# Fitting an antibody to a multi-ubiquitin domain

How do you grip a surface made largely of polar side chains? Any such group that a binder buries gives up its water and needs a new partner. Our site, on a multi-ubiquitin domain-containing protein from Bacillales, poses this problem with strands, loops and a pair of helical tyrosines, and it carries charges of both signs.

All the structures and outcomes we will see are computed, with no experimental check.

Here is the target: MQEEKKEHQVQIYLNSRPRIVDKEKLSFRDVIVLYYGSYDENPNVAYTVSHKRNEHTPSVSMVDGDEVQVKEGMMFSVSKTDKS

And here is the starting antibody Fv: VH: DVQLQESGPSLVKPSQTLSLTCSVTGDSIDSNSWSWIRKFPGNRLEYMGYVILGGDTEYNPSLKSRISITRDTSKNQYYLDLNSVTTEDTATYYCANAMGDYWGQGTLVTVSA VL: DIVLTQSPATLSVTPGNSVSLSCRASQSSNVMRHWYQQKSHESPRLLIKAYELFHSGIPSRFSGSGSGTDFTLSINSVETEDFGMYFCQQMTPDSTTFGGGTKLEIK

A model of the two together, with the target as the first chain:
Amino acid sequence: MQEEKKEHQVQIYLNSRPRIVDKEKLSFRDVIVLYYGSYDENPNVAYTVSHKRNEHTPSVSMVDGDEVQVKEGMMFSVSKTDKS
Amino acid sequence: DVQLQESGPSLVKPSQTLSLTCSVTGDSIDSNSWSWIRKFPGNRLEYMGYVILGGDTEYNPSLKSRISITRDTSKNQYYLDLNSVTTEDTATYYCANAMGDYWGQGTLVTVSA
Amino acid sequence: DIVLTQSPATLSVTPGNSVSLSCRASQSSNVMRHWYQQKSHESPRLLIKAYELFHSGIPSRFSGSGSGTDFTLSINSVETEDFGMYFCQQMTPDSTTFGGGTKLEIK
């Protein structure tokens, strides 16, 4: 029970690793925090976030302020670069 | 239609670096996460590590002192370097996307004096 | 470390009969379970993702089930092309582990 997904919790993939989320939507910043633990406000840090429905569908980019409805098995990719 | 193909030497001497190439067609190398897996004699599979879309890597802790996974987006290839090999590194090496949908054919690498 | 124990190590079956292959994890965790088939001299072939969202080309006689630490791959009415090795895989946020495999062979 305790290690299983409960009550319509949604499992996604984040950089090809499984994650369980309780939210119906994930924002650009939510994805960054989920992977990195925090959002770096330093303007020299740039984040790239995208999602796709599954391995076989096109990727969709996100920008700050975007949200996406979370679906079972969605795949999120996130990375950052430091331009300092 | 995504296809992966391993290439590299079939024989490597102990203490050398094992270097393999995975050539990817049908997808862009920076549109997926790509992994290396090996199968030892006796049919045991070991996940070695992967490179994510952004270029960062994650490695199996048992290998992280010896392993490097890199990529070249202009050639649509990614690479395995395993340093300081021993006979215990003899295995069939596979490239695959991280989610396991696509696998190369595998290449046997023998580590022998 | 999570250990995946597959049983039995070898399973002999007459074509047309149904079988179940067991994969047991040493710890229960929020994970995806994949099942792979590997025939002699071939690469592994993904059979089952836990969610099966766009899994095509795999015969419907294959199905996966389980929860907690116990996972099962079922094959209804085994066909001659089904013989080979079967591996379970567990992916967690921090690790990826394979089971030791079950050899499915003709009785």

Numbering is sequential along each chain. Antibody residues are marked heavy or light, and all others belong to the target. Each candidate is made from, and compared with, the best design so far, our baseline.

## Light N30R + P93E

We begin with light Asn30, which rests against Ile20, and light Pro93, which rests against Arg19. With both replaced, the modelled interaction gets stronger, and this becomes the baseline.

Both contacts survive, and light Arg30 also reaches the Gln9 backbone and forms a salt bridge with Glu72. Its length may help, as may an acid near Arg19, but we cannot divide the credit.

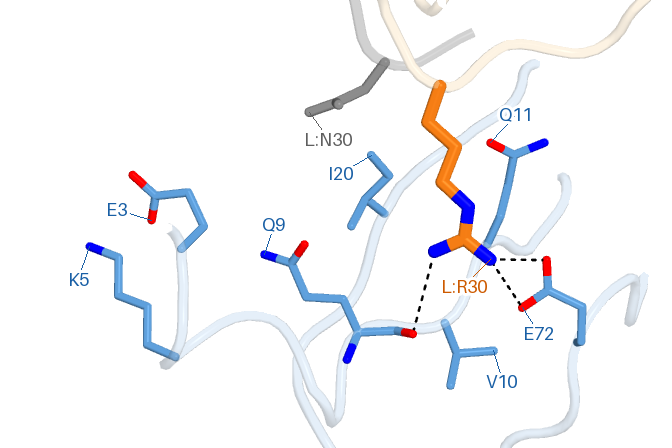
Light N30R near Gln9, Ile20 and Glu72, with the old side chain gray, the new one orange and target residues blue. Dashes in these pictures mark polar contacts in a single prediction; the text goes by what most predictions agree on, which may be fewer bonds.

## Heavy L53Q + light M91E

Heavy Leu53 lies against Ser77, while light Met91 grazes Ser16 and Pro18. This candidate scores far below the baseline. The model cannot place it reliably, so we have no contacts to read. One possibility is the cost of burying a charge beside Pro18.

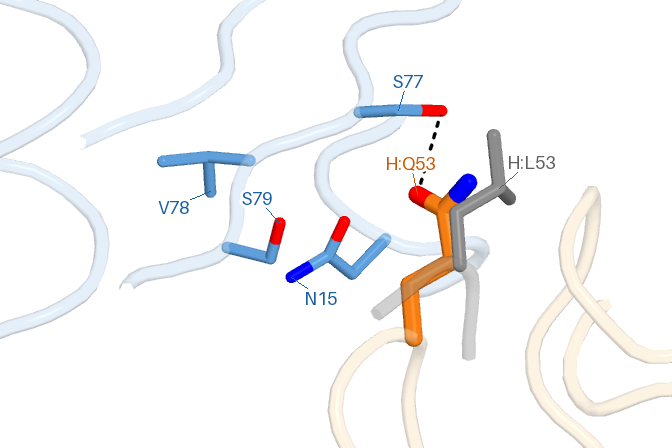
Heavy L53Q near Asn15 and Ser77.

## Heavy E58L + light M32F

Heavy Glu58 makes a salt bridge with Arg17, and light Met32 leans on Tyr13. The modelled interaction becomes much weaker, with no dependable pose. Leucine cannot pair with Arg17, and a rigid phenylalanine may fit poorly where methionine bends.

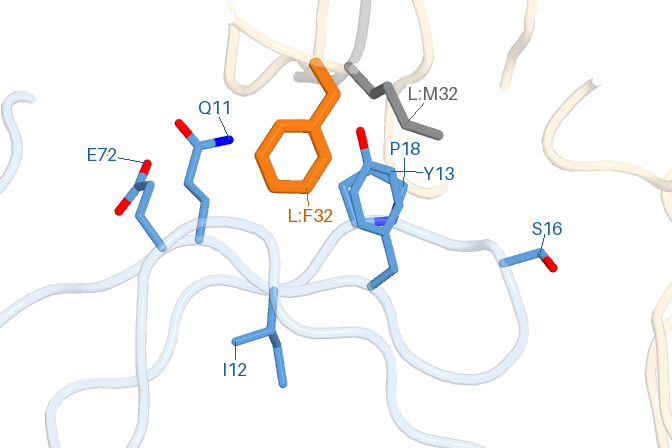
Light M32F near Gln11, Tyr13 and Pro18.

## Heavy Y102R + light V31I

Heavy Tyr102 both packs against His56 and hydrogen-bonds to it; light Val31 just brushes Gln11. The result scores below the baseline. Heavy Arg102 finds no lasting partner, and light Ile31 only skims Pro18. Losing the ring against His56 is the likely cost.

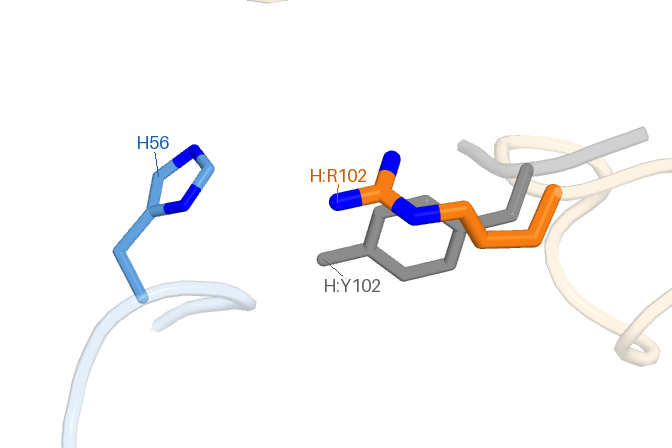
Heavy Y102R beside His56.

## Heavy G54Q + D56M + light S95W

Heavy Gly54 and Asp56 lie at the fringes of Ser79 and Tyr36, respectively, and light Ser95 bonds to Arg17 through its backbone. Here the modelled interaction weakens sharply, and the placement is uncertain. Every side chain grows, so crowding is plausible.

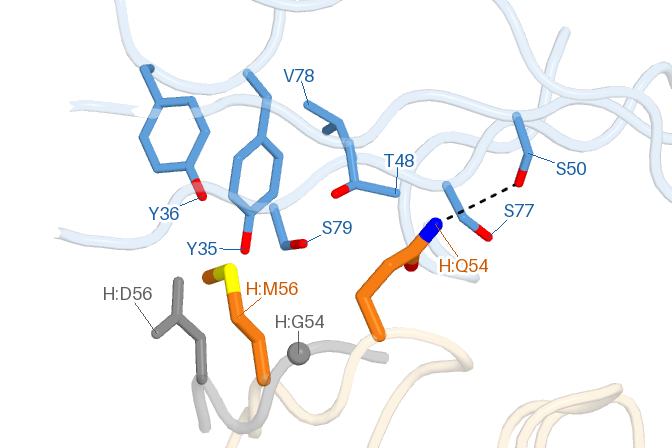
Heavy G54Q + D56M near Tyr35, Tyr36 and Ser79.

## Heavy Y102A + light T96P

Heavy Tyr102 holds His56, and light Thr96 hydrogen-bonds to Arg17. The candidate scores well below the baseline and has no trustworthy pose. Both hydroxyls are gone, and proline may also distort the light CDR3 loop.

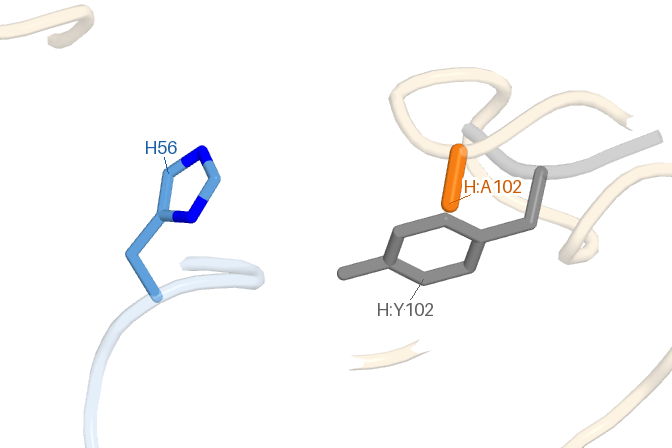
Heavy Y102A beside His56.

## Light F54R + M91E

Light Phe54 sits against His56, and light Met91 is at the edge of Ser16 and Pro18. We get a much weaker modelled interaction and no clear docking. That is another setback involving light Glu91, although losing the phenylalanine could also matter.

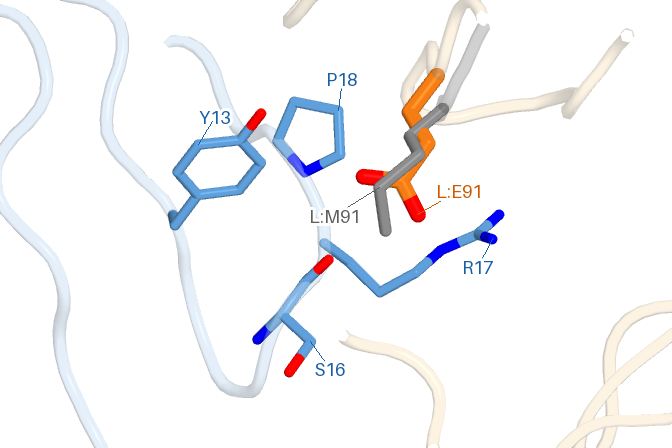
Light M91E near Ser16, Arg17 and Pro18.

## Heavy I52D + L53Q

Heavy Ile52 and Leu53 present hydrocarbon to Asn15 and Ser77, respectively. The pair of substitutions scores above the baseline, and we carry it forward.

Heavy Asp52 stays against Asn15 and hydrogen-bonds to Tyr35. Heavy Gln53 packs against and bonds to both Asn15 and Ser77. This polar patch seems to prefer partners that replace its water. Glutamine is evidently acceptable in this company, which adds to our suspicion of light M91E.

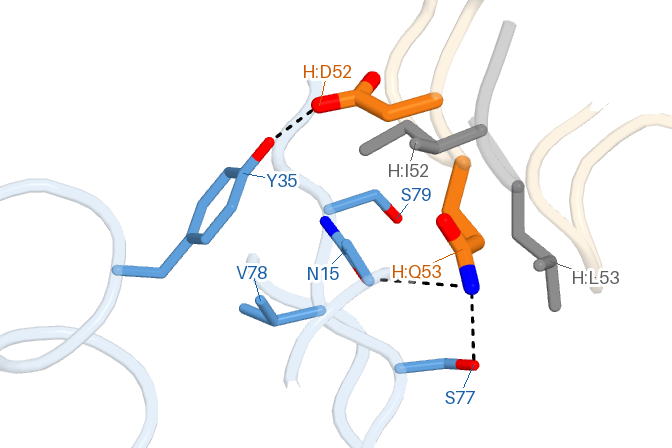
Heavy I52D + L53Q near Asn15, Tyr35 and Ser77.

## Heavy Y50D + G54D + E58Y

Heavy Tyr50 bonds to the Asn15 backbone, heavy Gly54 hardly reaches Val78 and Ser79, and heavy Glu58 pairs with Arg17. The modelled interaction gets much stronger, giving us a new baseline.

Heavy Asp50 takes over the salt bridge, leaving heavy Tyr58 only glancing contact with Arg17. Heavy Asp54 nestles against Tyr35, Tyr36 and Ser79, bonding to Tyr36 and the Lys80 backbone. Elsewhere, light His55 engages His56. The gain may come from adding contacts while keeping Arg17 paired, though no substitution is tested alone.

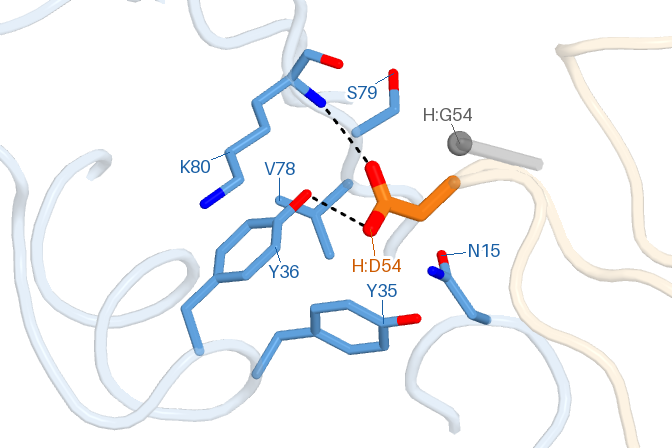
Heavy G54D among Tyr35, Tyr36, Ser79 and Lys80.

## Heavy S31L + S33Y

Heavy Ser31 grazes Ser77, while heavy Ser33 bonds to Ser16 and the Asn15 backbone. This one scores far below the baseline, without a convincing pose. Large side chains probably prevent the close approach that serine allows.

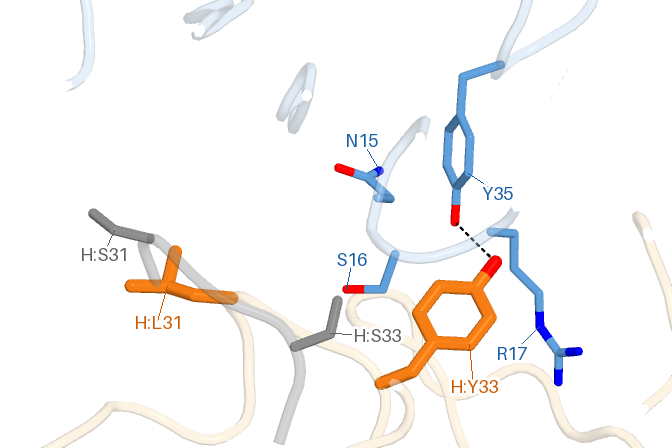
Heavy S31L + S33Y near Asn15, Ser16 and Arg17.

## Heavy D50A + N97D

Heavy Asp50 is the charge partner of Arg17, and heavy Asn97 sits just within reach of Glu55. The modelled interaction is far weaker, and the pose is unresolved. Removing the salt bridge could explain it, as could putting an acid beside Glu55.

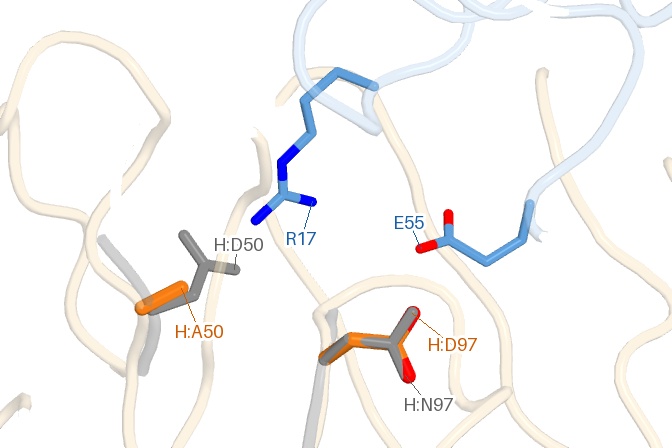
Heavy D50A + N97D, laid onto the baseline's pose, with Arg17 and Glu55.

## Heavy D101T + Y102N

Heavy Asp101 and Tyr102 both touch Glu55 and bond to His56, with the aspartate close to Glu55's like charge. Replacing them weakens the modelled interaction.

Heavy Thr101 still touches Glu55, but heavy Asn102 makes no stable contact, and light His55 also loses its bond to His56. Relieving the repulsion apparently does not repay those losses.

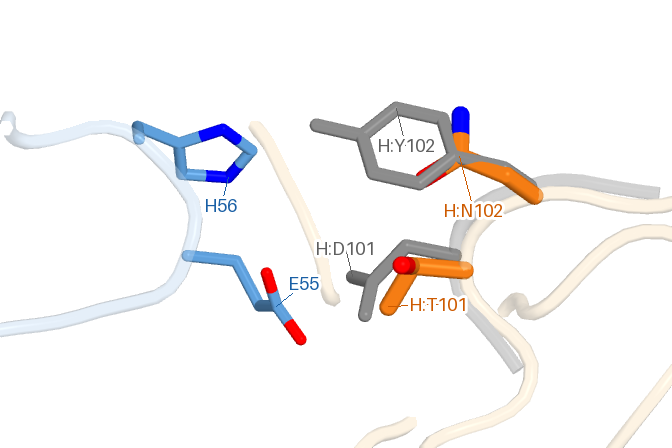
Heavy D101T + Y102N beside Glu55 and His56.

## Light F54Q + T96W

Light Phe54 by now has no consistent contact, while light Thr96 bonds to Arg17. The candidate scores below the baseline.

Light Gln54 also stays clear of the target. Light Trp96 presses on Ser16 and Arg17, but the threonine's bond disappears, along with the backbone bonds from light Thr92 and Ser95 to Arg17. Bulk seems to disrupt that network.

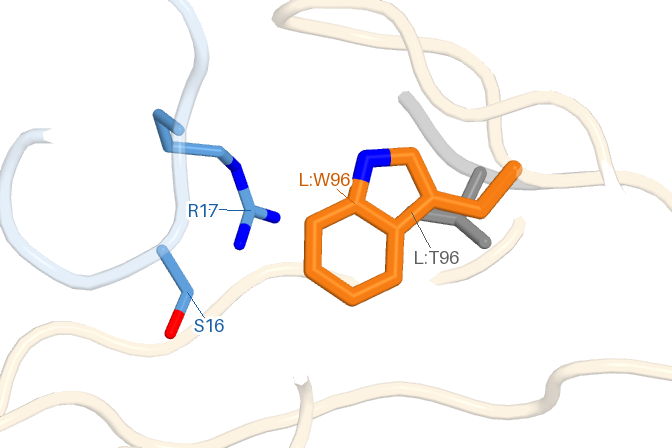
Light T96W beside Ser16 and Arg17.

## Heavy N32S + D52L

Heavy Asn32 bonds to Glu55, and heavy Asp52 to Asn15 and Tyr35. The modelled interaction weakens greatly.

Both replacements keep only faint contact, and heavy Asp54 loses its hold on the Lys80 backbone. Serine is probably too short, and leucine cannot hydrogen-bond. A new salt bridge from light Glu93 to Arg19 does not compensate.

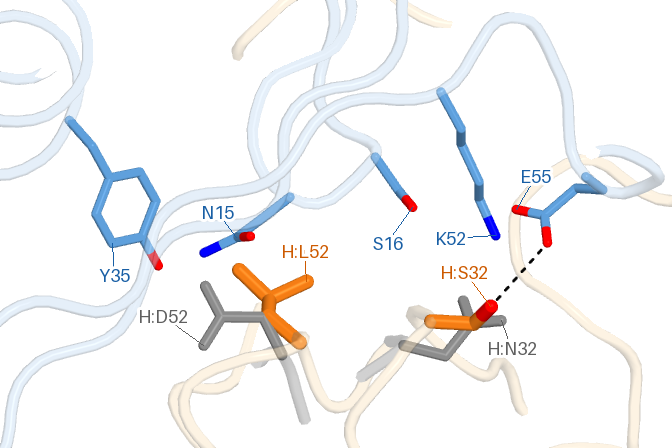
Heavy N32S + D52L with Asn15, Tyr35 and Glu55.

## Heavy D52Y + Q53L + light R30I

Heavy Asp52 and Gln53 bond to Asn15, Tyr35 and Ser77 between them; light Arg30 now simply rests on Ile20. The result scores far below the baseline, with no secure placement. Larger or greasier residues may break up the polar network in heavy CDR2.

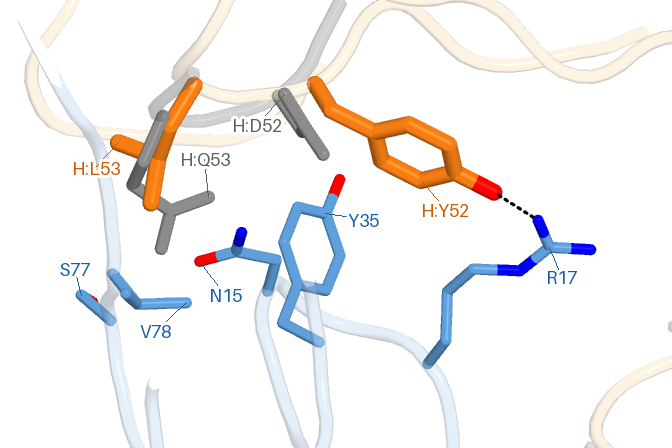
Heavy D52Y + Q53L near Asn15, Tyr35 and Ser77.

## Heavy D50R + D52E + light S95Y

Heavy Asp50 and the light Ser95 backbone hold Arg17, while heavy Asp52 links Asn15 and Tyr35. A much weaker modelled interaction follows, and no pose is credible. Arginine facing Arg17 is the obvious suspect, though the other side chains also grow.

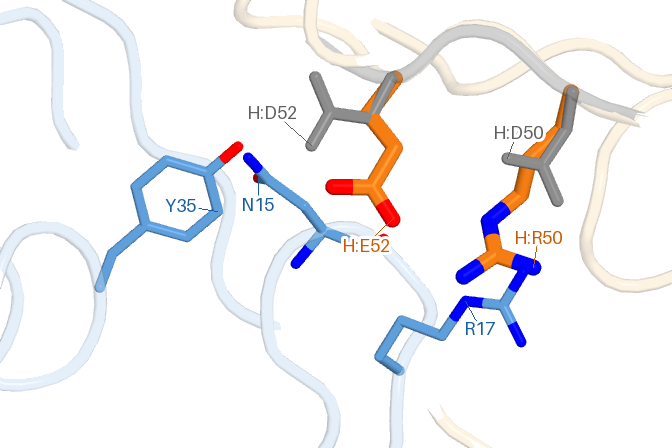
Heavy D50R + D52E, laid onto the baseline's pose, with Asn15, Arg17 and Tyr35.

## Heavy N32I + light T96S

Heavy Asn32 bonds to Glu55, and light Thr96 to Arg17. This candidate scores far below the baseline and cannot be docked with assurance. Serine keeps a hydroxyl, so suspicion falls more on isoleucine, which offers Glu55 no hydrogen bond.

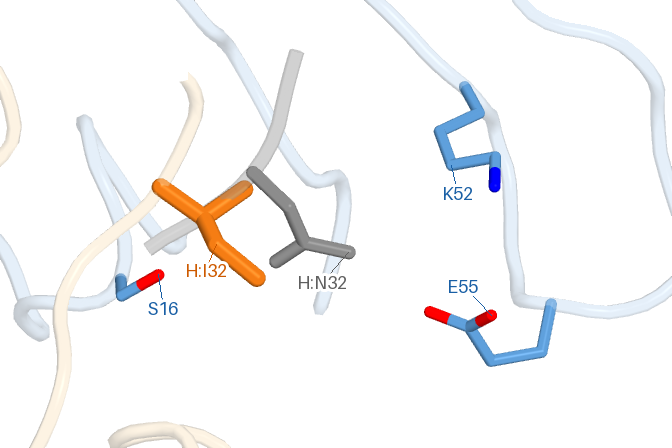
Heavy N32I near Ser16, Lys52 and Glu55.

## Heavy S33T + light A50L

Heavy Ser33 bonds to Ser16 and the Asn15 backbone, and light Ala50 skims Tyr13. The modelled interaction gets far weaker.

Heavy Thr33 keeps only the backbone bond, and light Leu50 has no regular contact. The antibody shifts: heavy Asp52 trades its Asn15 bond for a salt bridge with Arg17, and heavy Asn32 releases Glu55. Added bulk at either position may cause the displacement.

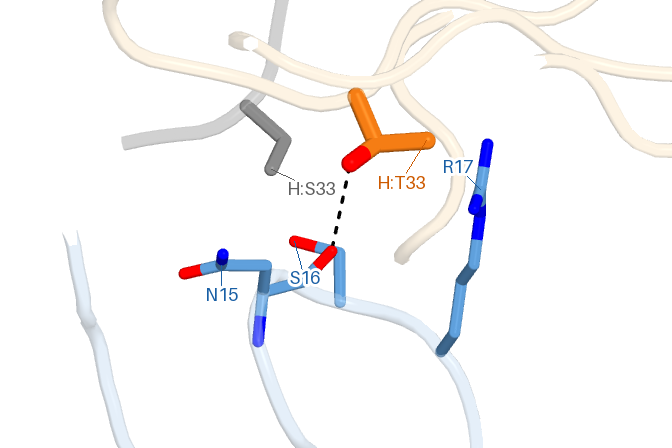
Heavy S33T beside Asn15, Ser16 and Arg17.

## The resulting design

The best design carries heavy Y50D + I52D + L53Q + G54D + E58Y and light N30R + P93E. It scores far above the start, with a confidently predicted interface.

Its sequence is: VH: DVQLQESGPSLVKPSQTLSLTCSVTGDSIDSNSWSWIRKFPGNRLEYMGDVDQDGDTYYNPSLKSRISITRDTSKNQYYLDLNSVTTEDTATYYCANAMGDYWGQGTLVTVSA VL: DIVLTQSPATLSVTPGNSVSLSCRASQSSRVMRHWYQQKSHESPRLLIKAYELFHSGIPSRFSGSGSGTDFTLSINSVETEDFGMYFCQQMTEDSTTFGGGTKLEIK

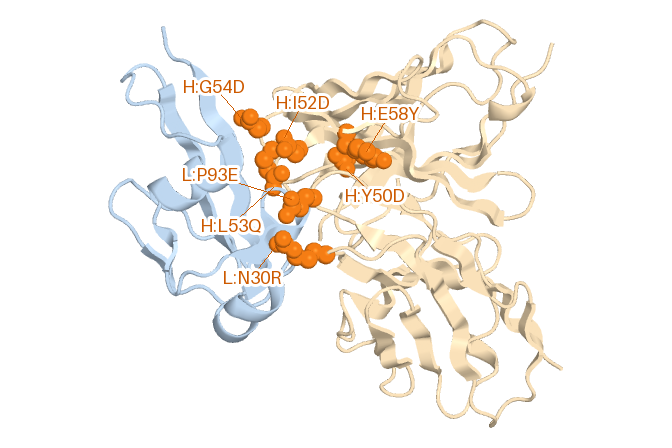
The final complex, with the target pale blue, the binder pale orange and side chains that differ from the start as orange spheres.

## What this target wants

Substitutions always came in groups, so our conclusions about single positions are inferences. The predictions favor a polar heavy CDR2: an acid at 50 for Arg17, aspartate at 52 for Asn15 and Tyr35, glutamine at 53 for Asn15 and Ser77, and aspartate at 54 for Tyr36 and the Lys80 backbone.

Around that core, they favor a small serine at heavy 33, an amide at heavy 32 for Glu55, and tyrosine at heavy 102 for His56. Threonine at light 96 and the neighbouring backbone complete the hold on Arg17. Methionines at heavy 99 and light 32 and 91 cover Tyr13 and Pro18, while light Arg30 and Glu93 lie against Ile20 and Arg19.

The modelled results argue against bulk beside Asn15, Ser16 and Arg17, against an acid at light 91, and against leaving Arg17 without a charge partner. Above all, they discourage swapping a well-placed hydrogen bond for a hydrophobic side chain.